Researcher: A lone tryptophan sits in a strand at the binding site of this target, a DUF1566 domain-containing protein from Halomonas.

The target sequence is MTYIACWLSTLAVAVTLTTSASGDLIPQGEWVIDTDQSLVWQRCSRGQTYTDERCAGTAKQVSFLEAQAEARAQQSQQCPWRLPRFHELSALLLPDRSEQGLALDTFAFPDTPPGWYWNQASAGGHSQQDCFVDFEGMGRTRCNMGGAFHLRLVMPLSALDQCIPPAGATAP

The starting design, a 65-residue minibinder, is QRRRRRRALRDRFLESPLDEETRWEVLREAYRKLKKLKKERGIKDPDEARDLFMELIMELAEEKQ

Here is the predicted structure of the unmutated complex.
């Protein structure tokens, strides 16, 4: 009798409660697997540098046009990095708990700055389906805003079929 | 309850002795199997799919140790 068989049978379909936007993030090197949404996130906000499970340096705050240009510069045919959609960012919020003054999984996303994050919504960062997320404190969303915001890129989990982390991404 | 179990499995995977390249192989293979099994079994409940994904990850990780 192995621990494996016991664990596997215990996890099968026992409970159907579907709640929260989190808990199932798997950080691996400089990326984070988001099993809830079938996405891969960059672990650090743009402008920071991934080093040894941390995100060093200052995250950028840029205009929407600069955020779009940054996302385009990072993507390739194999690795289709993009700005997240609003619902993808908001799903990272942990509304009933806060870790280190942030309403998100700070083990998965270390050194996340306070402040608003861009999403892929409408041009110019306006409209009401164009709401934005700030992870500070208990987290918040606000619509009809413009300014200079942070960005964190994302791609579909299916991209793992062809997108391979660069060898230099994890210094041995 | 289910999230706590999945988080515990995640933590065990991250603490495993596998090197990073092997961990990425595990994650990719687990995802491919998840897609196949979701279709074959008609899994539509997101929590069930998440449980299955973590089960596949841990099974593959143990096979490669």

Modeller: No binder here has been made or tested; structures and outcomes alike are predictions. The target's Trp31 meets the binder's Trp24, with acidic target residues elsewhere around the site. Each trial alters the best binder so far, the template, which changes only when beaten.

Researcher: Do methionine in place of Arg10 and glutamine in place of Glu48 disrupt association?

Modeller: Yes, predicted association weakens. In helix 1, methionine keeps contact with target Ile26 and adds Ala21, but loses arginine's hydrogen bond to the Leu25 backbone. Position 48 makes no lasting contact. Neither substitution is isolated.

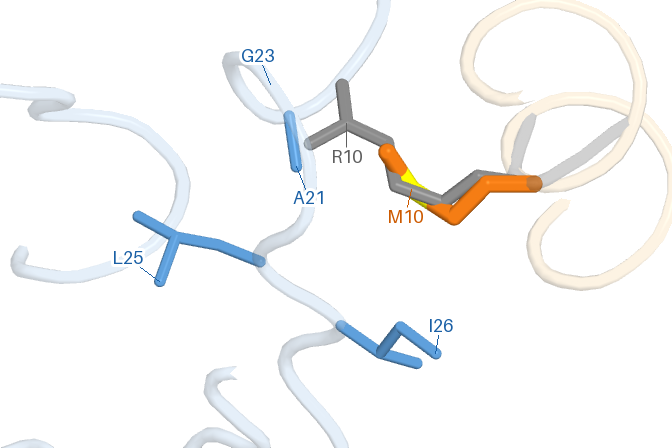
Methionine in place of Arg10 near target Ala21, Leu25 and Ile26, with old side chain gray, new orange and target blue. Each close-up shows one of several predicted models, with close polar atoms joined by dashes; the text goes by what most predictions agree on, which may be fewer bonds.

Researcher: Weaker or stronger with glutamine in place of both Glu48 and Ile57?

Modeller: Much weaker in prediction, with no reliable pose. Ile57 only grazes target Ile26, so a polar replacement may instead unsettle helix 3's packing within the binder.

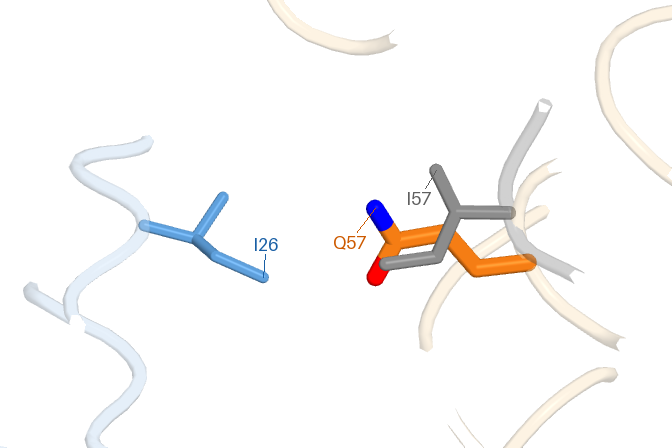
Glutamine in place of Ile57, near target Ile26.

Researcher: Is glutamate in place of Arg32, with glutamine in place of Glu48, worth synthesizing for tighter binding?

Modeller: No, it is predicted to bind worse. In helix 2, a salt bridge to target Asp161 becomes a meeting of negative charges, which probably repel.

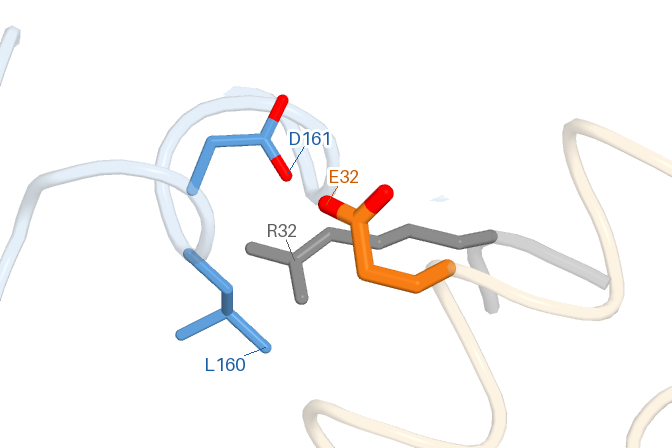
Glutamate in place of Arg32, near target Leu160 and Asp161.

Researcher: What happens to affinity with tyrosine in place of Arg10 and serine in place of Phe13?

Modeller: Computed affinity falls sharply, and the pose changes. Both positions lose target Ile26: tyrosine merely brushes Phe107, and little serine holds nothing steadily.

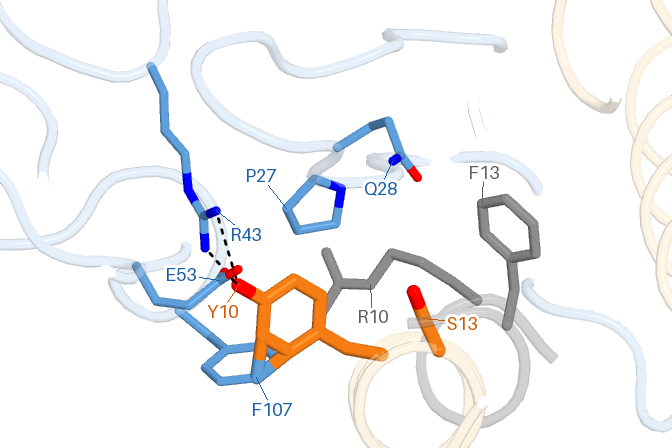
Tyrosine and serine in place of Arg10 and Phe13, with target Pro27, Gln28 and Phe107.

Researcher: Do tyrosine in place of Arg23 and alanine in place of Trp24 push affinity up or down?

Modeller: Far down, by prediction, with no dependable pose. The template's Arg23 rests on target Gln28, while its Trp24 spans Gln28, Trp31, Ile33, Leu160 and Pro165. Alanine cannot cover that largely hydrophobic surface, making it the likelier cause.

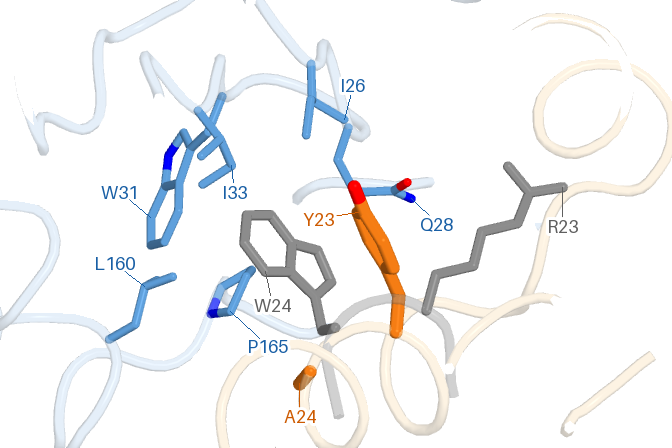
Tyrosine and alanine in place of Arg23 and Trp24, with target Gln28, Trp31, Ile33 and Leu160.

Researcher: Do tyrosine in place of Arg6 and leucine in place of Glu48 improve affinity?

Modeller: No, modelled affinity is about steady. Tyrosine gives up the salt bridge to target Asp24, only skimming it and Gly23. Leucine makes no stable contact, but binder Met54 now meets target Ile26, perhaps compensating.

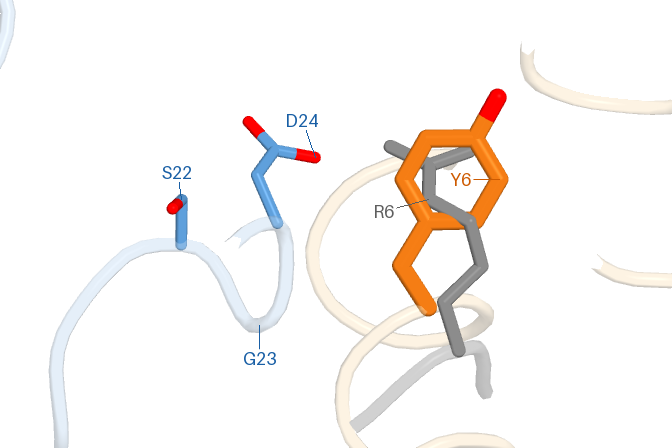
Tyrosine in place of Arg6, near target Gly23 and Asp24.

Researcher: Is association disrupted by glutamine in place of Leu27 and leucine in place of Ile57?

Modeller: Yes, severely in prediction, and no convincing pose emerges. The template's Leu27 lies against target Gln28, and a polar amide may tolerate burial there poorly. Reshaping position 57 could also matter.

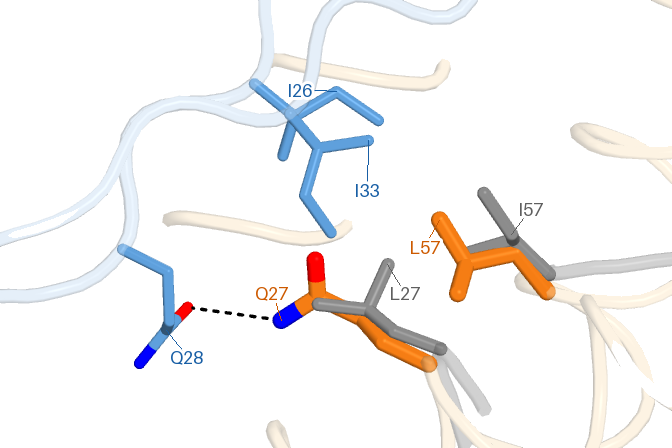
Glutamine and leucine in place of Leu27 and Ile57, near target Ile26, Gln28 and Ile33.

Researcher: Weaker or stronger with lysine in place of Glu20 and glutamine in place of Asp45?

Modeller: Weaker, as modelled. Position 20 still skims target Gln28, trading a faint touch on Gly29 for one on Thr170. Position 45, in a loop, stays unengaged. These contacts don't explain the loss.

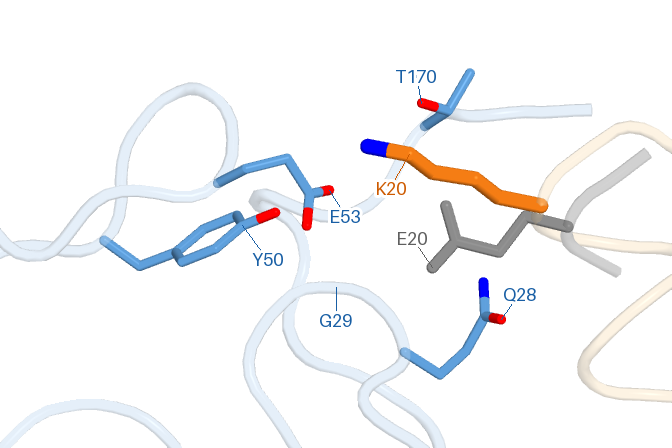
Lysine in place of Glu20, near target Gln28, Gly29 and Thr170.

Researcher: Are tyrosine in place of Arg7 and asparagine in place of Leu27 worth making?

Modeller: No, expected binding is far worse, without a trustworthy pose. Arg7 only brushes target Gly23, so suspicion falls on another polar residue at binder position 27.

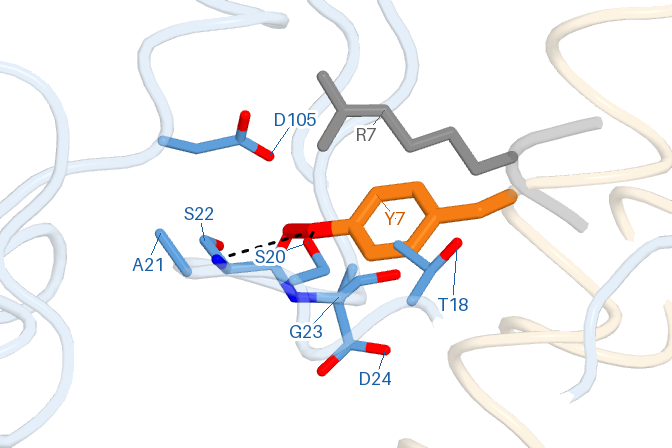
Tyrosine in place of Arg7, near target Gly23 and Asp24.

Researcher: What do glutamine in place of Arg7 and lysine in place of Arg12 do to affinity?

Modeller: Predicted affinity holds roughly steady. Glutamine sits more snugly on target Gly23, to no evident benefit, and position 12 keeps its charge without engaging the target.

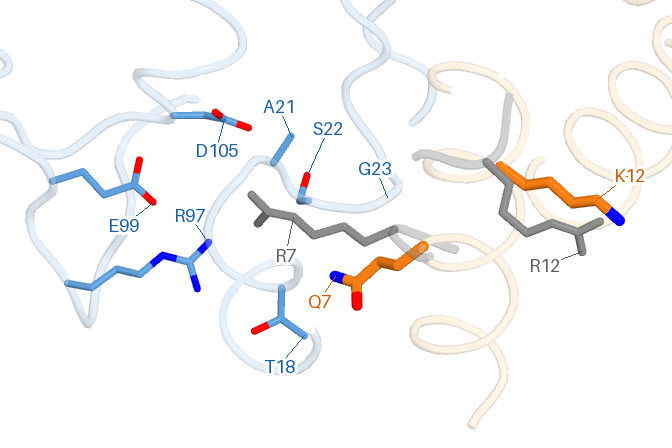
Glutamine and lysine in place of Arg7 and Arg12, with target Ser22 and Gly23.

Researcher: Up or down with leucine in place of Asp45 and tryptophan in place of Glu48?

Modeller: Steeply down in prediction, with the pose uncertain. Neither original residue holds the target, so contacts offer no explanation. Hydrophobic groups may disturb the binder's loop and helix 3.

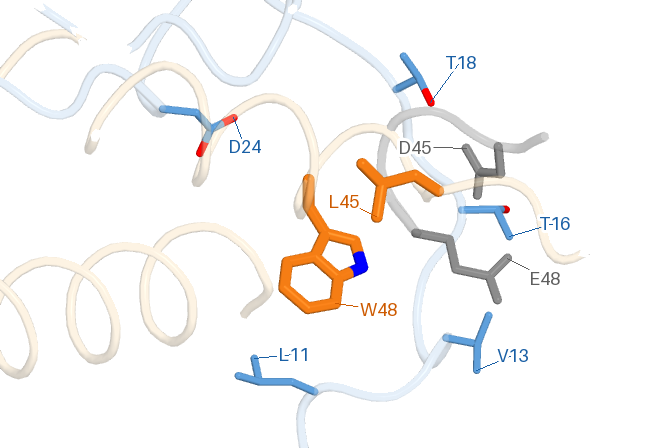
Leucine and tryptophan in place of Asp45 and Glu48, with target Thr18 and Asp24.

Researcher: Does affinity improve with threonine in place of Arg2 and phenylalanine in place of Arg10?

Modeller: No, computed affinity drops heavily. Phenylalanine loses the hydrogen bond to target Leu25 but covers Ala21, Ile26 and Pro27. Binder Arg3 gains a salt bridge to target Asp24, and position 2 stays unengaged. As with tyrosine, a ring may fit position 10 awkwardly.

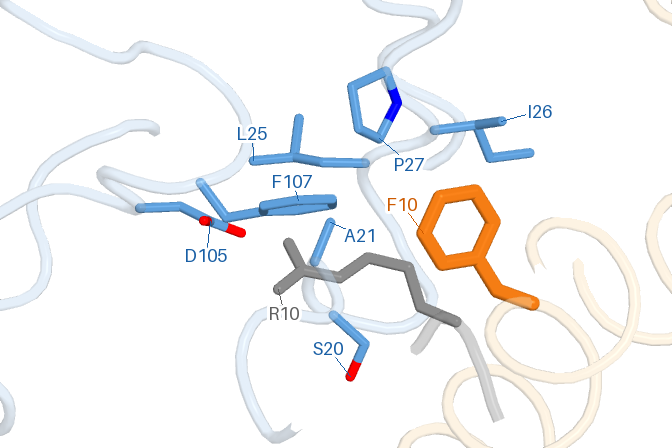
Phenylalanine in place of Arg10, near target Ala21, Ile26 and Pro27.

Researcher: Do glutamate in place of Arg6 and proline in place of Arg28 disrupt association?

Modeller: Yes, drastically in prediction, leaving no credible pose. Glutamate could repel target Asp24, arginine's salt-bridge partner. Proline could kink helix 2 where Arg28 leans on target Leu160. Either might suffice.

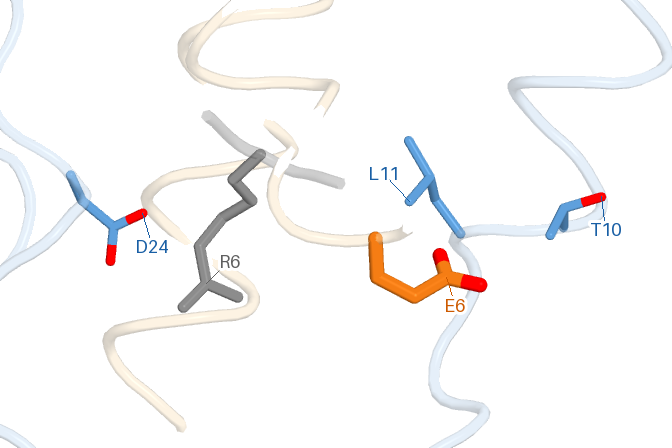
Glutamate in place of Arg6, with target Asp24.

Researcher: Weaker or stronger with leucine in place of Arg2 and arginine in place of Phe53?

Modeller: Much weaker, as computed. Position 2 remains unengaged. In helix 3, arginine retains phenylalanine's contact with target Thr35 and adds a backbone hydrogen bond to it. Burying a charge may cost more than that bond returns.

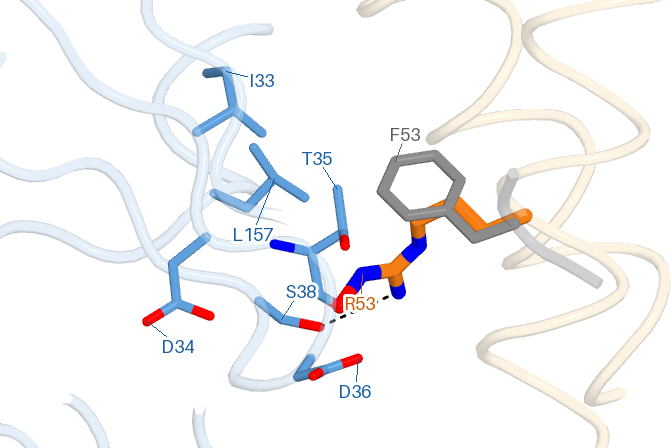
Arginine in place of Phe53, near target Ile33, Thr35 and Asp36.

Researcher: Are alanine in place of Arg4 and lysine in place of Arg50 worth synthesizing?

Modeller: Yes, likely: predicted binding improves, and this becomes the template. In helix 3, lysine preserves the salt bridges to target Asp24 and Asp36, and now nestles against Asp24. Position 4 has no steady contact, and binder Phe13 leaves target Ile26. Lysine may fit the acidic pair better, though helix-favoring alanine could contribute.

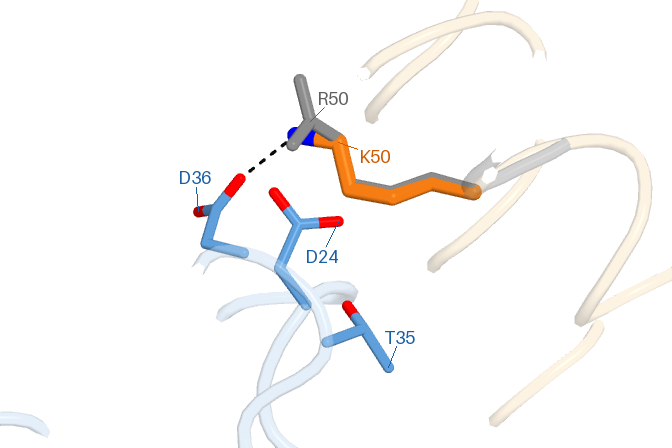
Lysine in place of Arg50, near target Asp24, Thr35 and Asp36.

Researcher: What happens with isoleucine in place of Arg10 and lysine in place of Arg23?

Modeller: Modelled affinity rises, and both substitutions join the template. Isoleucine lies against target Asp24 and Ile26, surrendering arginine's contact with Phe107 and backbone hydrogen bonds to Ser22 and Leu25. Binder Arg7 takes over the Leu25 bond. Lysine keeps contact with target Gln28, while binder Arg28 and Lys50 lose packing on target Leu160 and Asp36, respectively. A compact, branched side chain may suit position 10 better than methionine or rings, but the credit cannot be separated.

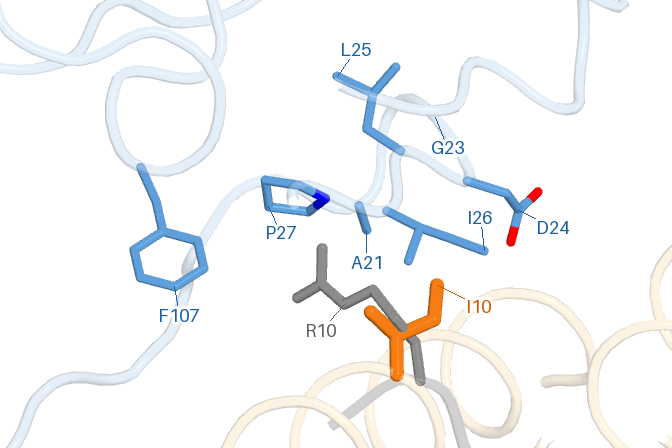
Isoleucine in place of Arg10, near target Asp24, Leu25 and Ile26.

Researcher: Do histidine in place of Arg6 and methionine in place of Leu27 push affinity up or down?

Modeller: Far down, by prediction. Histidine loses the salt bridge to target Asp24 and just grazes Gly23. Methionine keeps target Ile33 but trades Gln28 for Ile26. Binder Phe13 reaches target Gln28 as binder Lys23 leaves it, and binder Arg7 loses its backbone bond. Since losing that salt bridge was tolerated earlier, leucine's shape may be what matters.

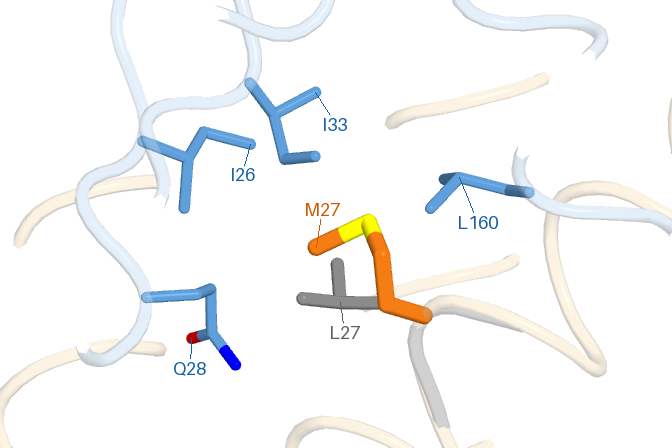
Methionine in place of Leu27, near target Ile26, Gln28 and Ile33.

Researcher: Do leucine in place of Tyr31 and alanine in place of Lys50 improve affinity?

Modeller: No, predicted affinity drops sharply. Leucine keeps target Leu157 but exchanges Ser158 for Leu160, and binder Arg32 loses a hydrogen bond to the target's Asp161 backbone. Alanine abandons the salt bridges to target Asp24 and Asp36, plausibly the larger cost.

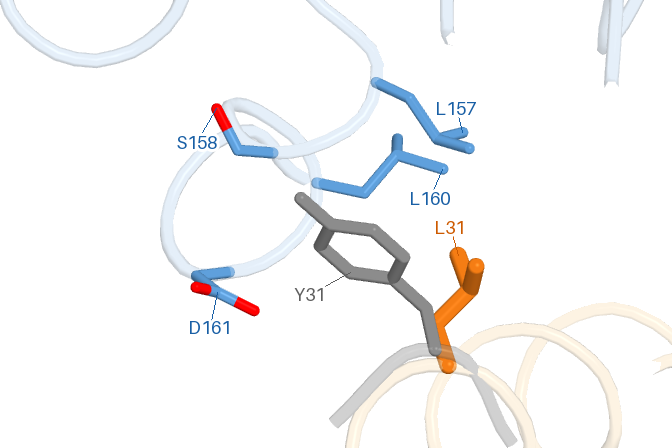
Leucine in place of Tyr31, near target Leu157, Ser158 and Leu160.

Researcher: Which design is best overall?

Modeller: The one carrying Ala4, Ile10, Lys23 and Lys50. It is predicted to bind far better than the start, with a confidently modelled interface.

Its sequence is QRRARRRALIDRFLESPLDEETKWEVLREAYRKLKKLKKERGIKDPDEAKDLFMELIMELAEEKQ

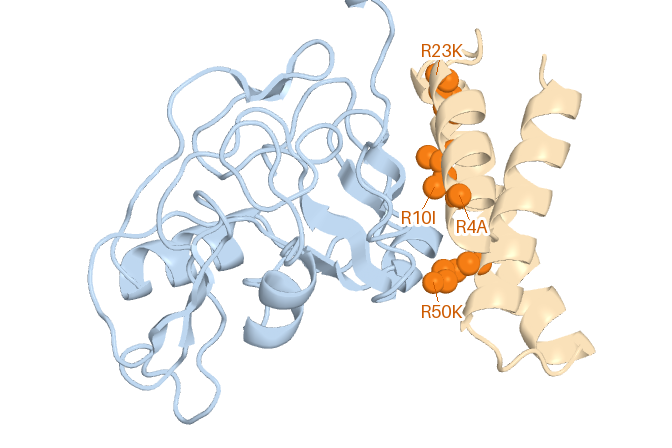
The final complex, target pale blue and binder pale orange, with side chains that differ from the start as orange spheres.

Researcher: What does this target want from a binder?

Modeller: The predictions favor a hydrophobic center on helix 2: Trp24 across the patch around target Trp31, Leu27 against target Gln28 and Ile33, and Tyr31 on target Leu157 and Ser158. Alongside, compact Ile10 covers target Ile26, and aromatic Phe53 covers target Thr35. They also favor positive side chains facing the target's acids: Lys50 at Asp24 and Asp36, and Arg32 and Lys35 at Asp161.

With the caution that every substitution came paired, they disfavor negative charges facing those aspartates, rings at binder position 10, shrinking Trp24, replacing Leu27, polar residues at 53 or 57, and proline within helix 2.